# Substitutions in a nanobody designed against FlgA

The starting design is a 118-residue nanobody modelled with all three binding loops resting on its target, FlgA, the flagellar basal body P-ring formation protein of Moellerella wisconsensis. The structures and binding effects described here all come from computation, and none has been observed in an experiment.

Target sequence: MIKLVSFCLLVLTTDIYAQEYVLNSDYLKNNSLKDLATEYFEQLNLAQDSVKVHINNSQGFPNHCDRFFIERTFYKIPWGKLTLPVRCNEKKYYLQIEVQVTGGYWVTKQKVAKNSVLKITMLTKKRGLINRLPSGVIRQKSAWDGQVSLYSLPQDSPITHTMLRKPWLIQAGQTITVSTSGQQFQINATGQALNNATTGQSVRVRMNNGRIITAIASHQGMATILSLLD

Starting nanobody: QVQLQESGGGLVQPGGSLRLSCIASGRTSSTLKMGWFRQVPGKERTFVSGIFWLSGLAYYVNSVKGRFTISRDRAKNTVYLQMNSLKPEDTAVYYCAAKSPDQPFAYWGQGTQVTVSS

This is the structural model for those sequences.
Amino acid sequence: MIKLVSFCLLVLTTDIYAQEYVLNSDYLKNNSLKDLATEYFEQLNLAQDSVKVHINNSQGFPNHCDRFFIERTFYKIPWGKLTLPVRCNEKKYYLQIEVQVTGGYWVTKQKVAKNSVLKITMLTKKRGLINRLPSGVIRQKSAWDGQVSLYSLPQDSPITHTMLRKPWLIQAGQTITVSTSGQQFQINATGQALNNATTGQSVRVRMNNGRIITAIASHQGMATILSLLD
Amino acid sequence: QVQLQESGGGLVQPGGSLRLSCIASGRTSSTLKMGWFRQVPGKERTFVSGIFWLSGLAYYVNSVKGRFTISRDRAKNTVYLQMNSLKPEDTAVYYCAAKSPDQPFAYWGQGTQVTVSS
Repeated sequence: MIKLVSFCLLVLTTDIYAQEYVLNSDYLKNNSLKDLATEYFEQLNLAQDSVKVHINNSQGFPNHCDRFFIERTFYKIPWGKLTLPVRCNEKKYYLQIEVQVTGGYWVTKQKVAKNSVLKITMLTKKRGLINRLPSGVIRQKSAWDGQVSLYSLPQDSPITHTMLRKPWLIQAGQTITVSTSGQQFQINATGQALNNATTGQSVRVRMNNGRIITAIASHQGMATILSLLD
Repeated sequence: QVQLQESGGGLVQPGGSLRLSCIASGRTSSTLKMGWFRQVPGKERTFVSGIFWLSGLAYYVNSVKGRFTISRDRAKNTVYLQMNSLKPEDTAVYYCAAKSPDQPFAYWGQGTQVTVSS
């Protein structure tokens, strides 16, 4: 029997609920289910990640499937032990799988003191099994670039989002500009900040007349008064 | 195990177009995805575009979205990169790459030069 195999996979229309694969019958005989799942989970992870999928339970899944779909499922964490819903010729199956992800993450090259602005010279990118790293580990430079350590970080420590804060736009004791503006005007005044603040955080400001006002940090050394009156 | 051969590079004026091709041979049955990388002298190779071999789903770095289109022909074991609206900053050696599951991109072509200049 000669089946037409010239189009094992064609241009697929992307469905928001399922990803279709057009398969010939011989394709599924050779562990192609693992290959399809691997490709699917590589789509859900970073572009440079390597994914290995192990099918723990596929009992009952047929040897032949003309129309195969992977149901799109939201995974908060797209690795580890997961259930993958699939359809074969209109029948649903629930695959029990384990997804291992290998990829890049950022670690300290040296001890980093508390309240240090992170710089490329302090960090190095390593590649390893993401499944075993701390929750919230930083995978991309943009997530740590310009951030500040909240406490001392040991050498060779994977960095996480919870270890970092945005740099201060305003520091306690700093003389800052407080502004308010309308469509065709801007009023500026100066005062002394009473607390640290980053973008969008409130800052208490002692004005030259001794009054204390609350403003919102907007730029380096600048805060804006929210207009509560039209 | 997988051998890659690029073609289609050359000299083109800004705003012009080129189409790169990469033919894969050898044990291609385990290929998970293929992609294009580029390298400017003195810098590391950087990712440009990739395509998942089975689904045909394509993805791009932001700097080339809307200008470059990756595609593949499984019958010919070939991946293509259509490059439109070329800019001088696209000048580089372009490498075809392939990967298997559970591995980074491990198979590389020899590279093809793309030069965009007036």

Residues are numbered sequentially along each chain, without an antibody numbering scheme.

The site combines an acidic helix, including the target's Asp35 through Gln43, with the loop and strand that follow. In the binder's CDR1, Leu32 lies against the helix, while Lys33 forms a salt bridge with the target's Glu42 and a hydrogen bond to the backbone of Ala47. In CDR2, Phe52, Leu54 and Leu57 cover more of the helix, and Leu54 and Ser55 hydrogen-bond to the target's Glu39. In CDR3, Lys99 also pairs with Glu42, Pro101 touches the helix, and Asp102 and Gln103 hydrogen-bond along the target's strand at Val51 and Ser50.

## 1. Position 101

Would you expect aspartate in place of the binder's Pro101 to loosen its hold on the target?

Yes, the predicted hold loosens. Pro101, in CDR3, rests against the target's Thr38, whereas the variant cannot be placed reliably enough to assign contacts. Proline stiffens a loop and offers a nonpolar ring. Aspartate gives up both and brings negative charge near an acidic helix, any of which could contribute. The starting design remains the best design so far.

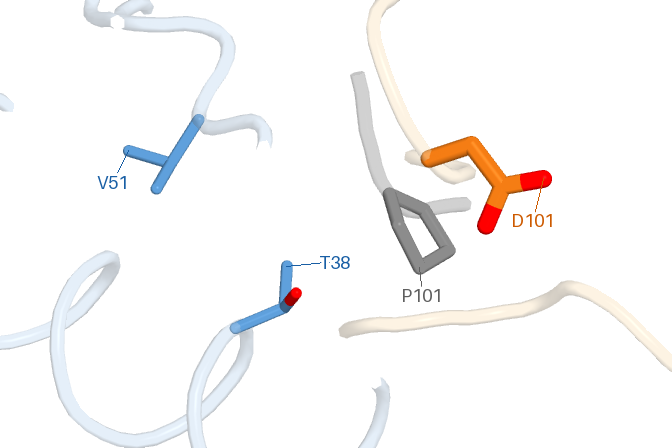
Aspartate in place of the binder's Pro101 near Thr38 and Val51, with the old side chain gray, the new one orange and target residues blue. The close-ups each come from a single predicted structure, whose polar contacts are dashed; the text goes by what most predictions agree on, which may be fewer bonds.

## 2. Position 55

Suppose someone swapped in proline for the binder's Ser55. Would that be an upgrade for binding?

No, it is predicted to be a large downgrade. This CDR2 serine sits against the target's Tyr21 and hydrogen-bonds to Glu39 through both backbone and side chain. The variant has no dependable placement. Proline has neither a backbone NH nor a hydroxyl to offer a carboxylate, which probably accounts for the loss. Ser55 stays.

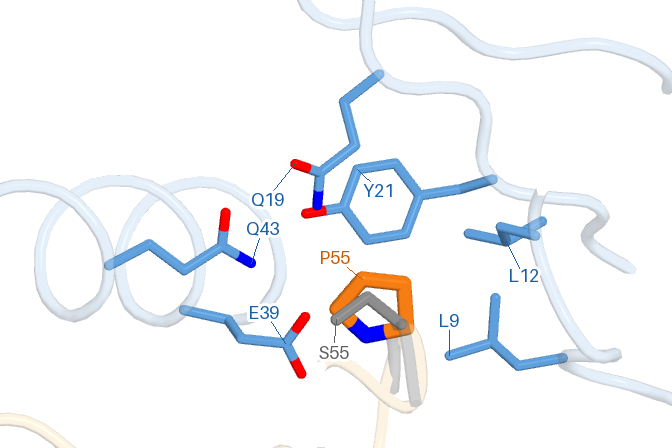
Proline in place of Ser55, laid onto the earlier pose near the target's Tyr21, Glu39 and Gln43.

## 3. Position 52

If valine in place of the binder's Phe52 were adopted, would it be worth keeping for binding purposes?

No, computed binding declines sharply. The CDR2 phenylalanine spreads its ring across the target's Glu39, Glu42 and Gln43, polar residues whose carbon stems can still support nonpolar packing. With valine, the complex becomes uncertain. Its short, branched side chain is hydrophobic but probably cannot span that patch, and it is dropped.

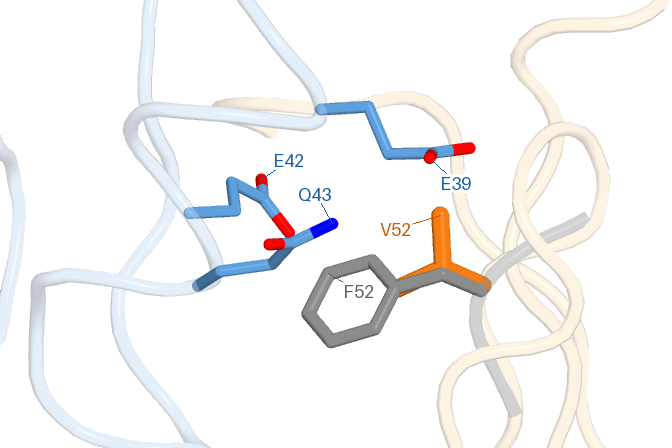
Valine in place of Phe52, laid onto the earlier pose beside the target's Glu39, Glu42 and Gln43.

## 4. Positions 55 and 102

If you tried histidine in place of Ser55 and asparagine in place of Asp102 in the binder, what outcome would you anticipate?

A steep decline in predicted binding, with no trustworthy picture of the new contacts. Histidine puts a bulky ring where serine bonds to the target's Glu39. Asparagine could retain the backbone pairing between Asp102 and the target's Val51, but removes a negative charge beside Lys52. Their effects cannot be separated, and neither is kept.

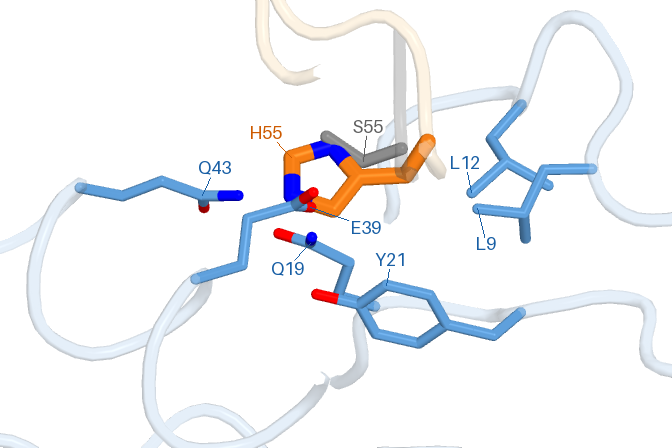
Histidine in place of Ser55, laid onto the earlier pose near the target's Gln19, Tyr21 and Glu39.

## 5. Position 99

Assume methionine were introduced in place of the binder's Lys99. Is binding to the target predicted to drop?

No, it is predicted to stay about level. The salt bridge from this CDR3 position to the target's Glu42 disappears, and methionine settles against Gln48 and Ser50. The binder's Lys33 gains a hydrogen bond to the backbone of Asp49, Pro101 trades Thr38 for Lys52, and Asp102 turns its packing on Lys52 into a salt bridge. These gains may offset the loss, suggesting that the original charge pair is replaceable. With no clear advantage to methionine, Lys99 stays.

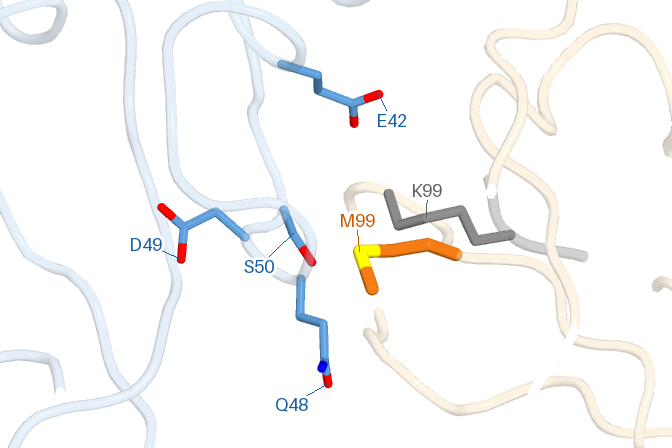
Methionine in place of Lys99, with the target's Glu42, Gln48, Asp49 and Ser50.

## 6. Position 52

Would you expect histidine in place of the binder's Phe52 to loosen its grip?

Yes, the modelled grip loosens greatly, and where the variant sits is unclear. Histidine preserves a flat ring, but one smaller and more polar than the ring covering the target's Glu39, Glu42 and Gln43. Taken with valine, this suggests that the patch favors a side chain both broad and nonpolar. Phe52 is retained.

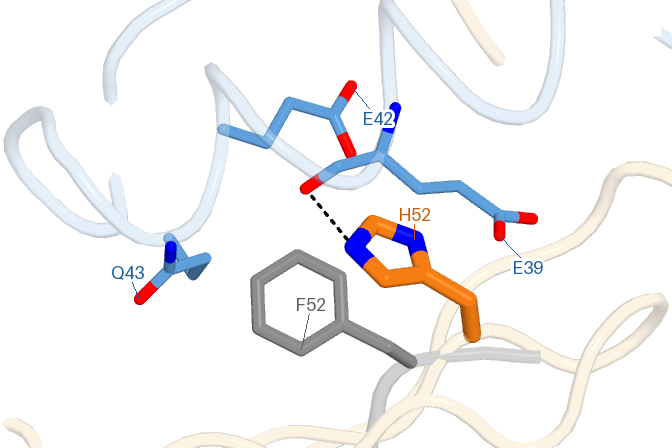
Histidine in place of Phe52, with the target's Glu39, Glu42 and Gln43.

## 7. Position 99

Suppose tyrosine replaced the binder's Lys99. Would that be an upgrade?

No, it is a predicted downgrade. Tyrosine gives up the salt bridge to the target's Glu42 and leans on Gln48, and the binder shifts. Its Lys33, Phe37 and Leu54 gain contacts with the target's Asp49 backbone, Gln48 and Asn31, respectively, while Pro101 leaves Thr38 and Asp102 stops packing against Lys52. Methionine loses the same salt bridge without a penalty, so the rigid ring may simply fit less well than a flexible chain. Tyrosine is set aside.

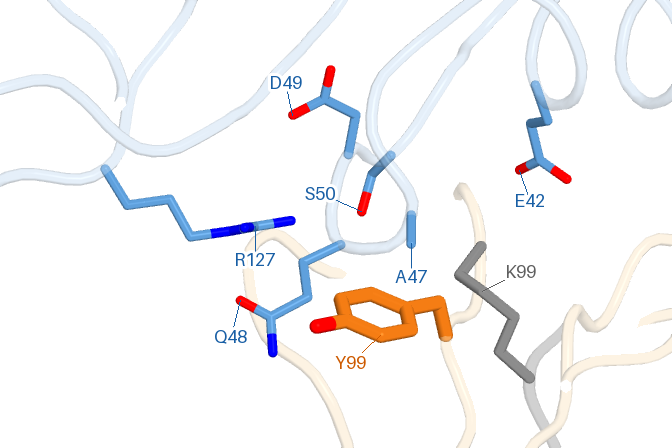
Tyrosine in place of Lys99, with target residues including Glu42, Gln48 and Ser50.

## 8. Position 55

If asparagine in place of the binder's Ser55 were adopted, would it be worth keeping?

No, predicted binding falls a long way, and the variant finds no convincing position on the target. Asparagine can donate hydrogen bonds, but its amide is larger and reaches farther than serine's hydroxyl. The spot between the target's Tyr21 and Glu39 seems to demand a particular geometry as well as polarity. The starting design still leads.

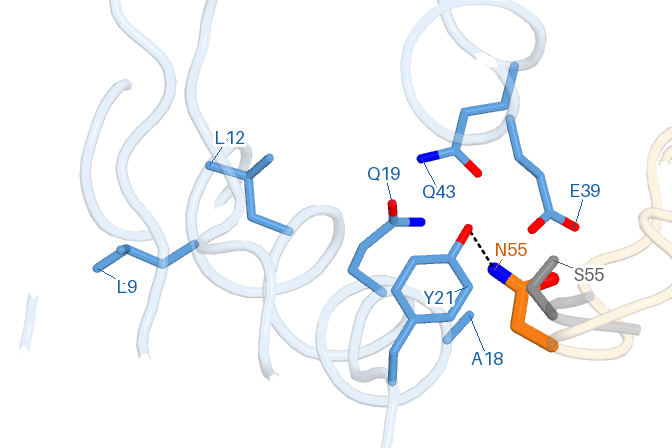
Asparagine in place of Ser55, shown with target residues including Gln19, Tyr21 and Glu39.

## 9. Positions 33 and 99

If you tried arginine in place of both Lys33 and Lys99 in the binder, what would you anticipate for binding?

A predicted improvement. Arg33 preserves lysine's salt bridge with the target's Glu42 and its hydrogen bond to the Ala47 backbone. Arg99 exchanges its predecessor's salt bridge for hydrogen bonds to the backbone of Ala47 and Asp49. The binder shifts, and its Asp102 no longer packs against the target's Lys52.

Arginine keeps the positive charge while spreading hydrogen-bond donors over a broad tip, which plausibly suits the backbone carbonyls of this loop. Neither substitution can be credited alone. Both are carried forward in what is now the best design so far.

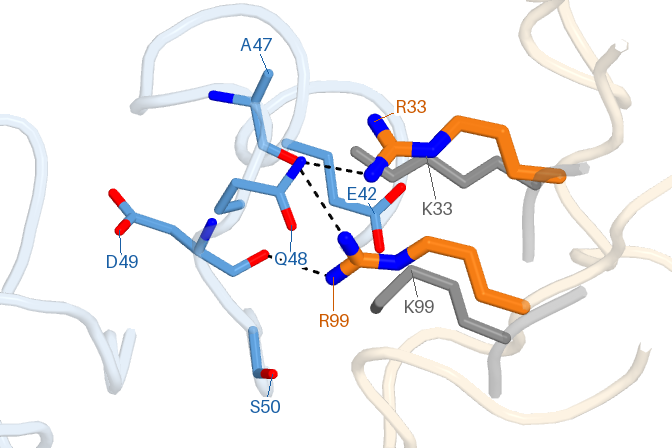
Arginine in place of Lys33 and Lys99, with the target's Glu42 and the stretch from Ala47 to Ser50.

## 10. Position 55

Assume glycine were introduced in place of the binder's Ser55. Is binding predicted to drop?

Yes, and by a large margin. In a shifted pose, glycine keeps the backbone hydrogen bond to the target's Glu39 but loses the side-chain bond and the contact with Tyr21. Excess bulk therefore cannot explain every loss at this position. Serine's hydroxyl probably matters in itself, although glycine may also make the loop floppier. Serine stays.

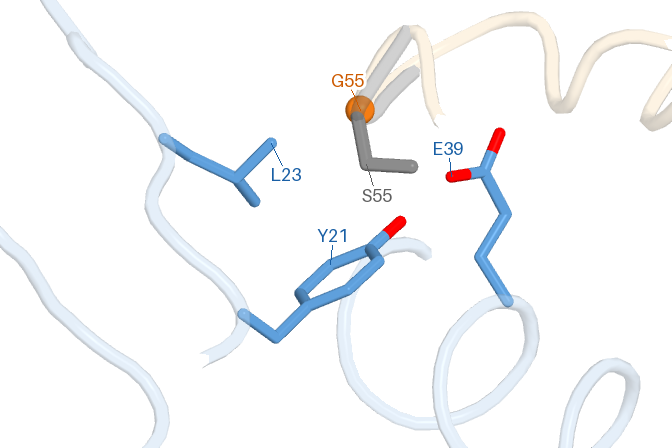
Glycine in place of Ser55 near the target's Tyr21, Leu23 and Glu39, with the old binder laid onto the new pose.

## 11. Positions 52 and 55

Would you expect leucine in place of Phe52, together with threonine in place of Ser55, to loosen the binder's hold?

Yes, the computed hold is far looser, and the new contacts cannot be established. Leucine remains nonpolar but lacks the flat face that covers the target's Glu39, Glu42 and Gln43. Threonine retains a hydroxyl for Glu39 but adds a methyl group that might crowd it. Either or both could be responsible, and the pair is discarded.

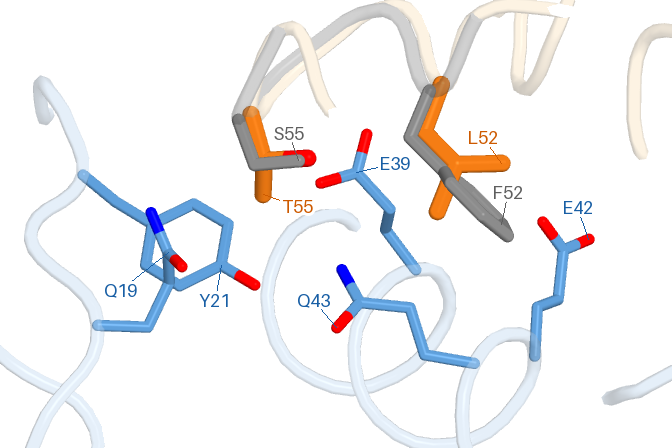
Leucine in place of Phe52 and threonine in place of Ser55, laid onto the earlier pose near the target's Tyr21, Glu39, Glu42 and Gln43.

## 12. Position 31

Suppose someone swapped in serine for the binder's Thr31. Would that be an upgrade for binding?

Yes, a predicted upgrade. Neither residue makes lasting contact with the target from this CDR1 position, so direct contacts do not explain it. The binder does shift: its Arg33 now packs against the target's Glu42, and the backbone of its Asp102 hydrogen-bonds to Arg127. Removing a methyl group may let CDR1 settle differently. Ser31 joins the two arginines in the best design so far.

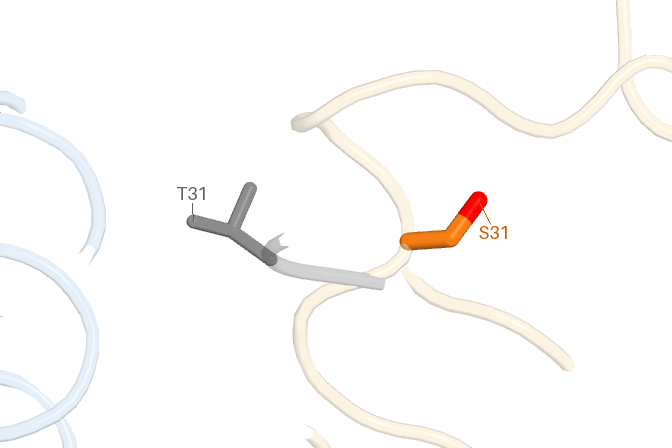
Serine in place of Thr31, with the old binder laid onto the new pose and no target residue near enough to draw.

## 13. Position 103

If leucine in place of the binder's Gln103 were adopted, would it be worth keeping?

No, modelled binding declines. In the best design so far, this CDR3 glutamine only grazes the target's Ser50 and Arg127, and leucine does the same. The contacts leave the result unexplained, though a nonpolar side chain may be ill suited to this polar edge. Gln103 remains.

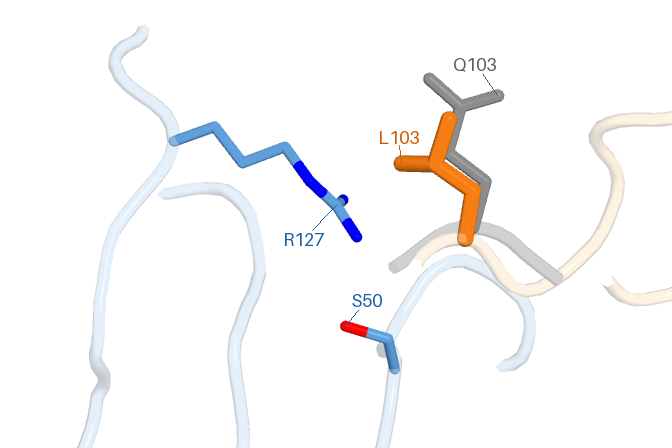
Leucine in place of Gln103, beside the target's Ser50 and Arg127.

## 14. Positions 52 and 101

If you tried glutamine in place of both Phe52 and Pro101 in the binder, what outcome would you anticipate?

A large decline in predicted binding. Gln52 hydrogen-bonds to the target's Tyr21 and the Glu39 backbone and still lies against Glu39, but no longer covers Glu42 or Gln43. Position 101 goes from brushing Ser50 and Lys52 to brushing Asp35 and Thr38.

As the binder moves, its Phe47, Leu57 and Tyr59 meet the target's Ala47, Gln19 and Gln43, respectively. However, its Leu32 leaves Asp35 and Thr38, and Arg33 loses its bond to Ala47. The new contacts apparently fail to repay the lost ones, though the blame cannot be divided between the substitutions. Neither is kept.

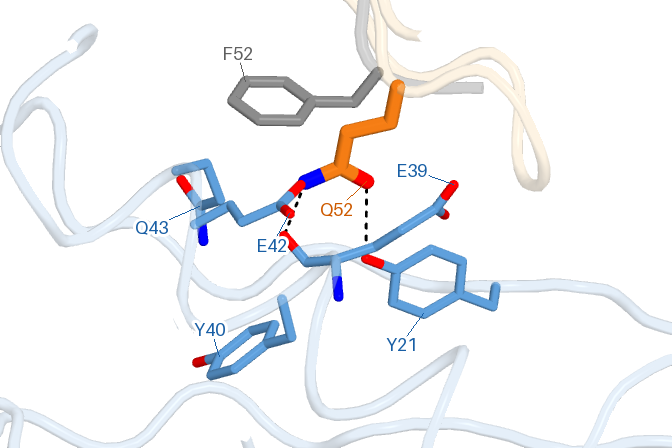
Glutamine in place of Phe52, with target residues including Tyr21, Glu39, Glu42 and Gln43.

## 15. Position 32

Assume phenylalanine were introduced in place of the binder's Leu32. Is binding predicted to drop?

Yes, it is predicted to drop steeply. Leucine nestles against the target's Asp35 and Thr38, whereas phenylalanine makes no persistent contact. The pose changes, and the binder's Arg99 gains a bond to the Asp49 backbone but loses the packing on Glu42 and the bond to the Val51 backbone that it has in the best design so far. The binder's Asp102 also loses its backbone bond to Ser50. The ring may be too large for leucine's niche, with effects reaching CDR3. Leu32 stays.

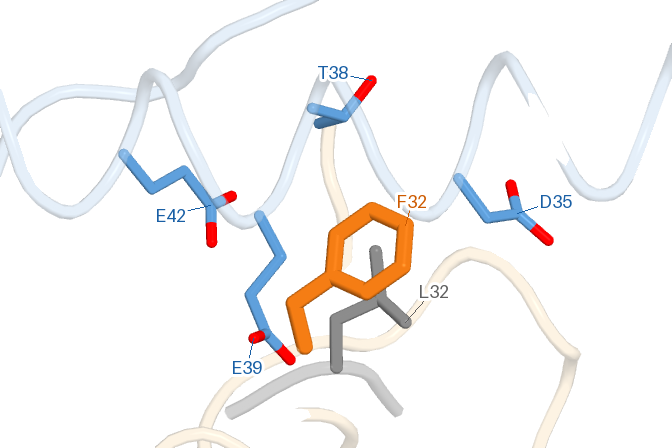
Phenylalanine in place of Leu32 near the target's Asp35, Thr38, Glu39 and Glu42, with the old binder laid onto the new pose.

## 16. Positions 52 and 101

Would you expect tryptophan in place of Phe52, along with serine in place of Pro101, to loosen the binder's hold?

Yes, the predicted hold loosens. Tryptophan covers the target's Glu39 and Gln43 but misses Glu42. Ser101 makes a backbone hydrogen bond to Ser50, which proline only skims. The binder shifts, its Leu32 comes away from Asp35 and Thr38, and its Arg99 gains a bond to the Asp49 backbone while losing its packing on Glu42. A larger ring or a more flexible CDR3 could each disturb the fit, and neither substitution is adopted.

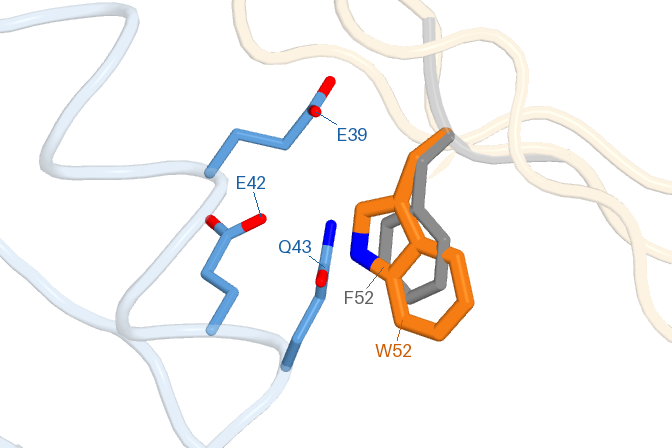
Tryptophan in place of Phe52, against the target's Glu39, Glu42 and Gln43.

## The resulting design

The best design overall is variant 12, with serine in place of Thr31 and arginine in place of Lys33 and Lys99. Its predicted binding is far better than that of the starting design, with moderate confidence in the modelled interface.

Final nanobody: QVQLQESGGGLVQPGGSLRLSCIASGRTSSSLRMGWFRQVPGKERTFVSGIFWLSGLAYYVNSVKGRFTISRDRAKNTVYLQMNSLKPEDTAVYYCAARSPDQPFAYWGQGTQVTVSS

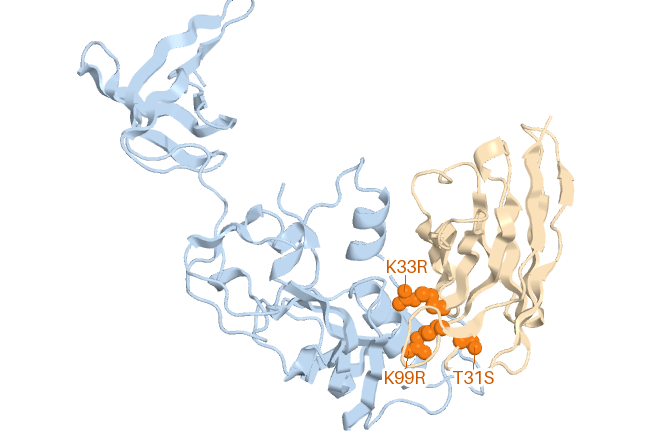
The whole final complex, with the target pale blue, the binder pale orange and the side chains that differ from the start as orange spheres.

## What this target wants from a binder

The predictions favor closely fitted nonpolar side chains along the target's helix: the binder's Leu32 on Asp35 and Thr38, Leu54 on Asp35, Leu36 and Glu39, and Phe52 across Glu39, Glu42 and Gln43. They also favor hydrogen bonds to the target's Glu39 from the backbone of the binder's Trp53, Leu54 and Ser55, and from that serine's small hydroxyl side chain.

Around the target's Glu42, the favored arrangement is arginine at binder positions 33 and 99. In the final model both form salt bridges with it, and they reach the backbone of Ala47 and Val51, respectively. The binder's Asp102 secures the strand side, pairing with Lys52 and bonding through its backbone to Ser50 and Arg127, while Pro104 rests on Gln48. Serine is preferred to threonine at binder position 31, apparently for indirect reasons.

The predictions argue against replacing the binder's Phe52 or Ser55, since every variant that changes either fares worse, although some carry a second substitution. They also disfavor phenylalanine at 32, tyrosine at 99, aspartate at 101 and leucine at 103.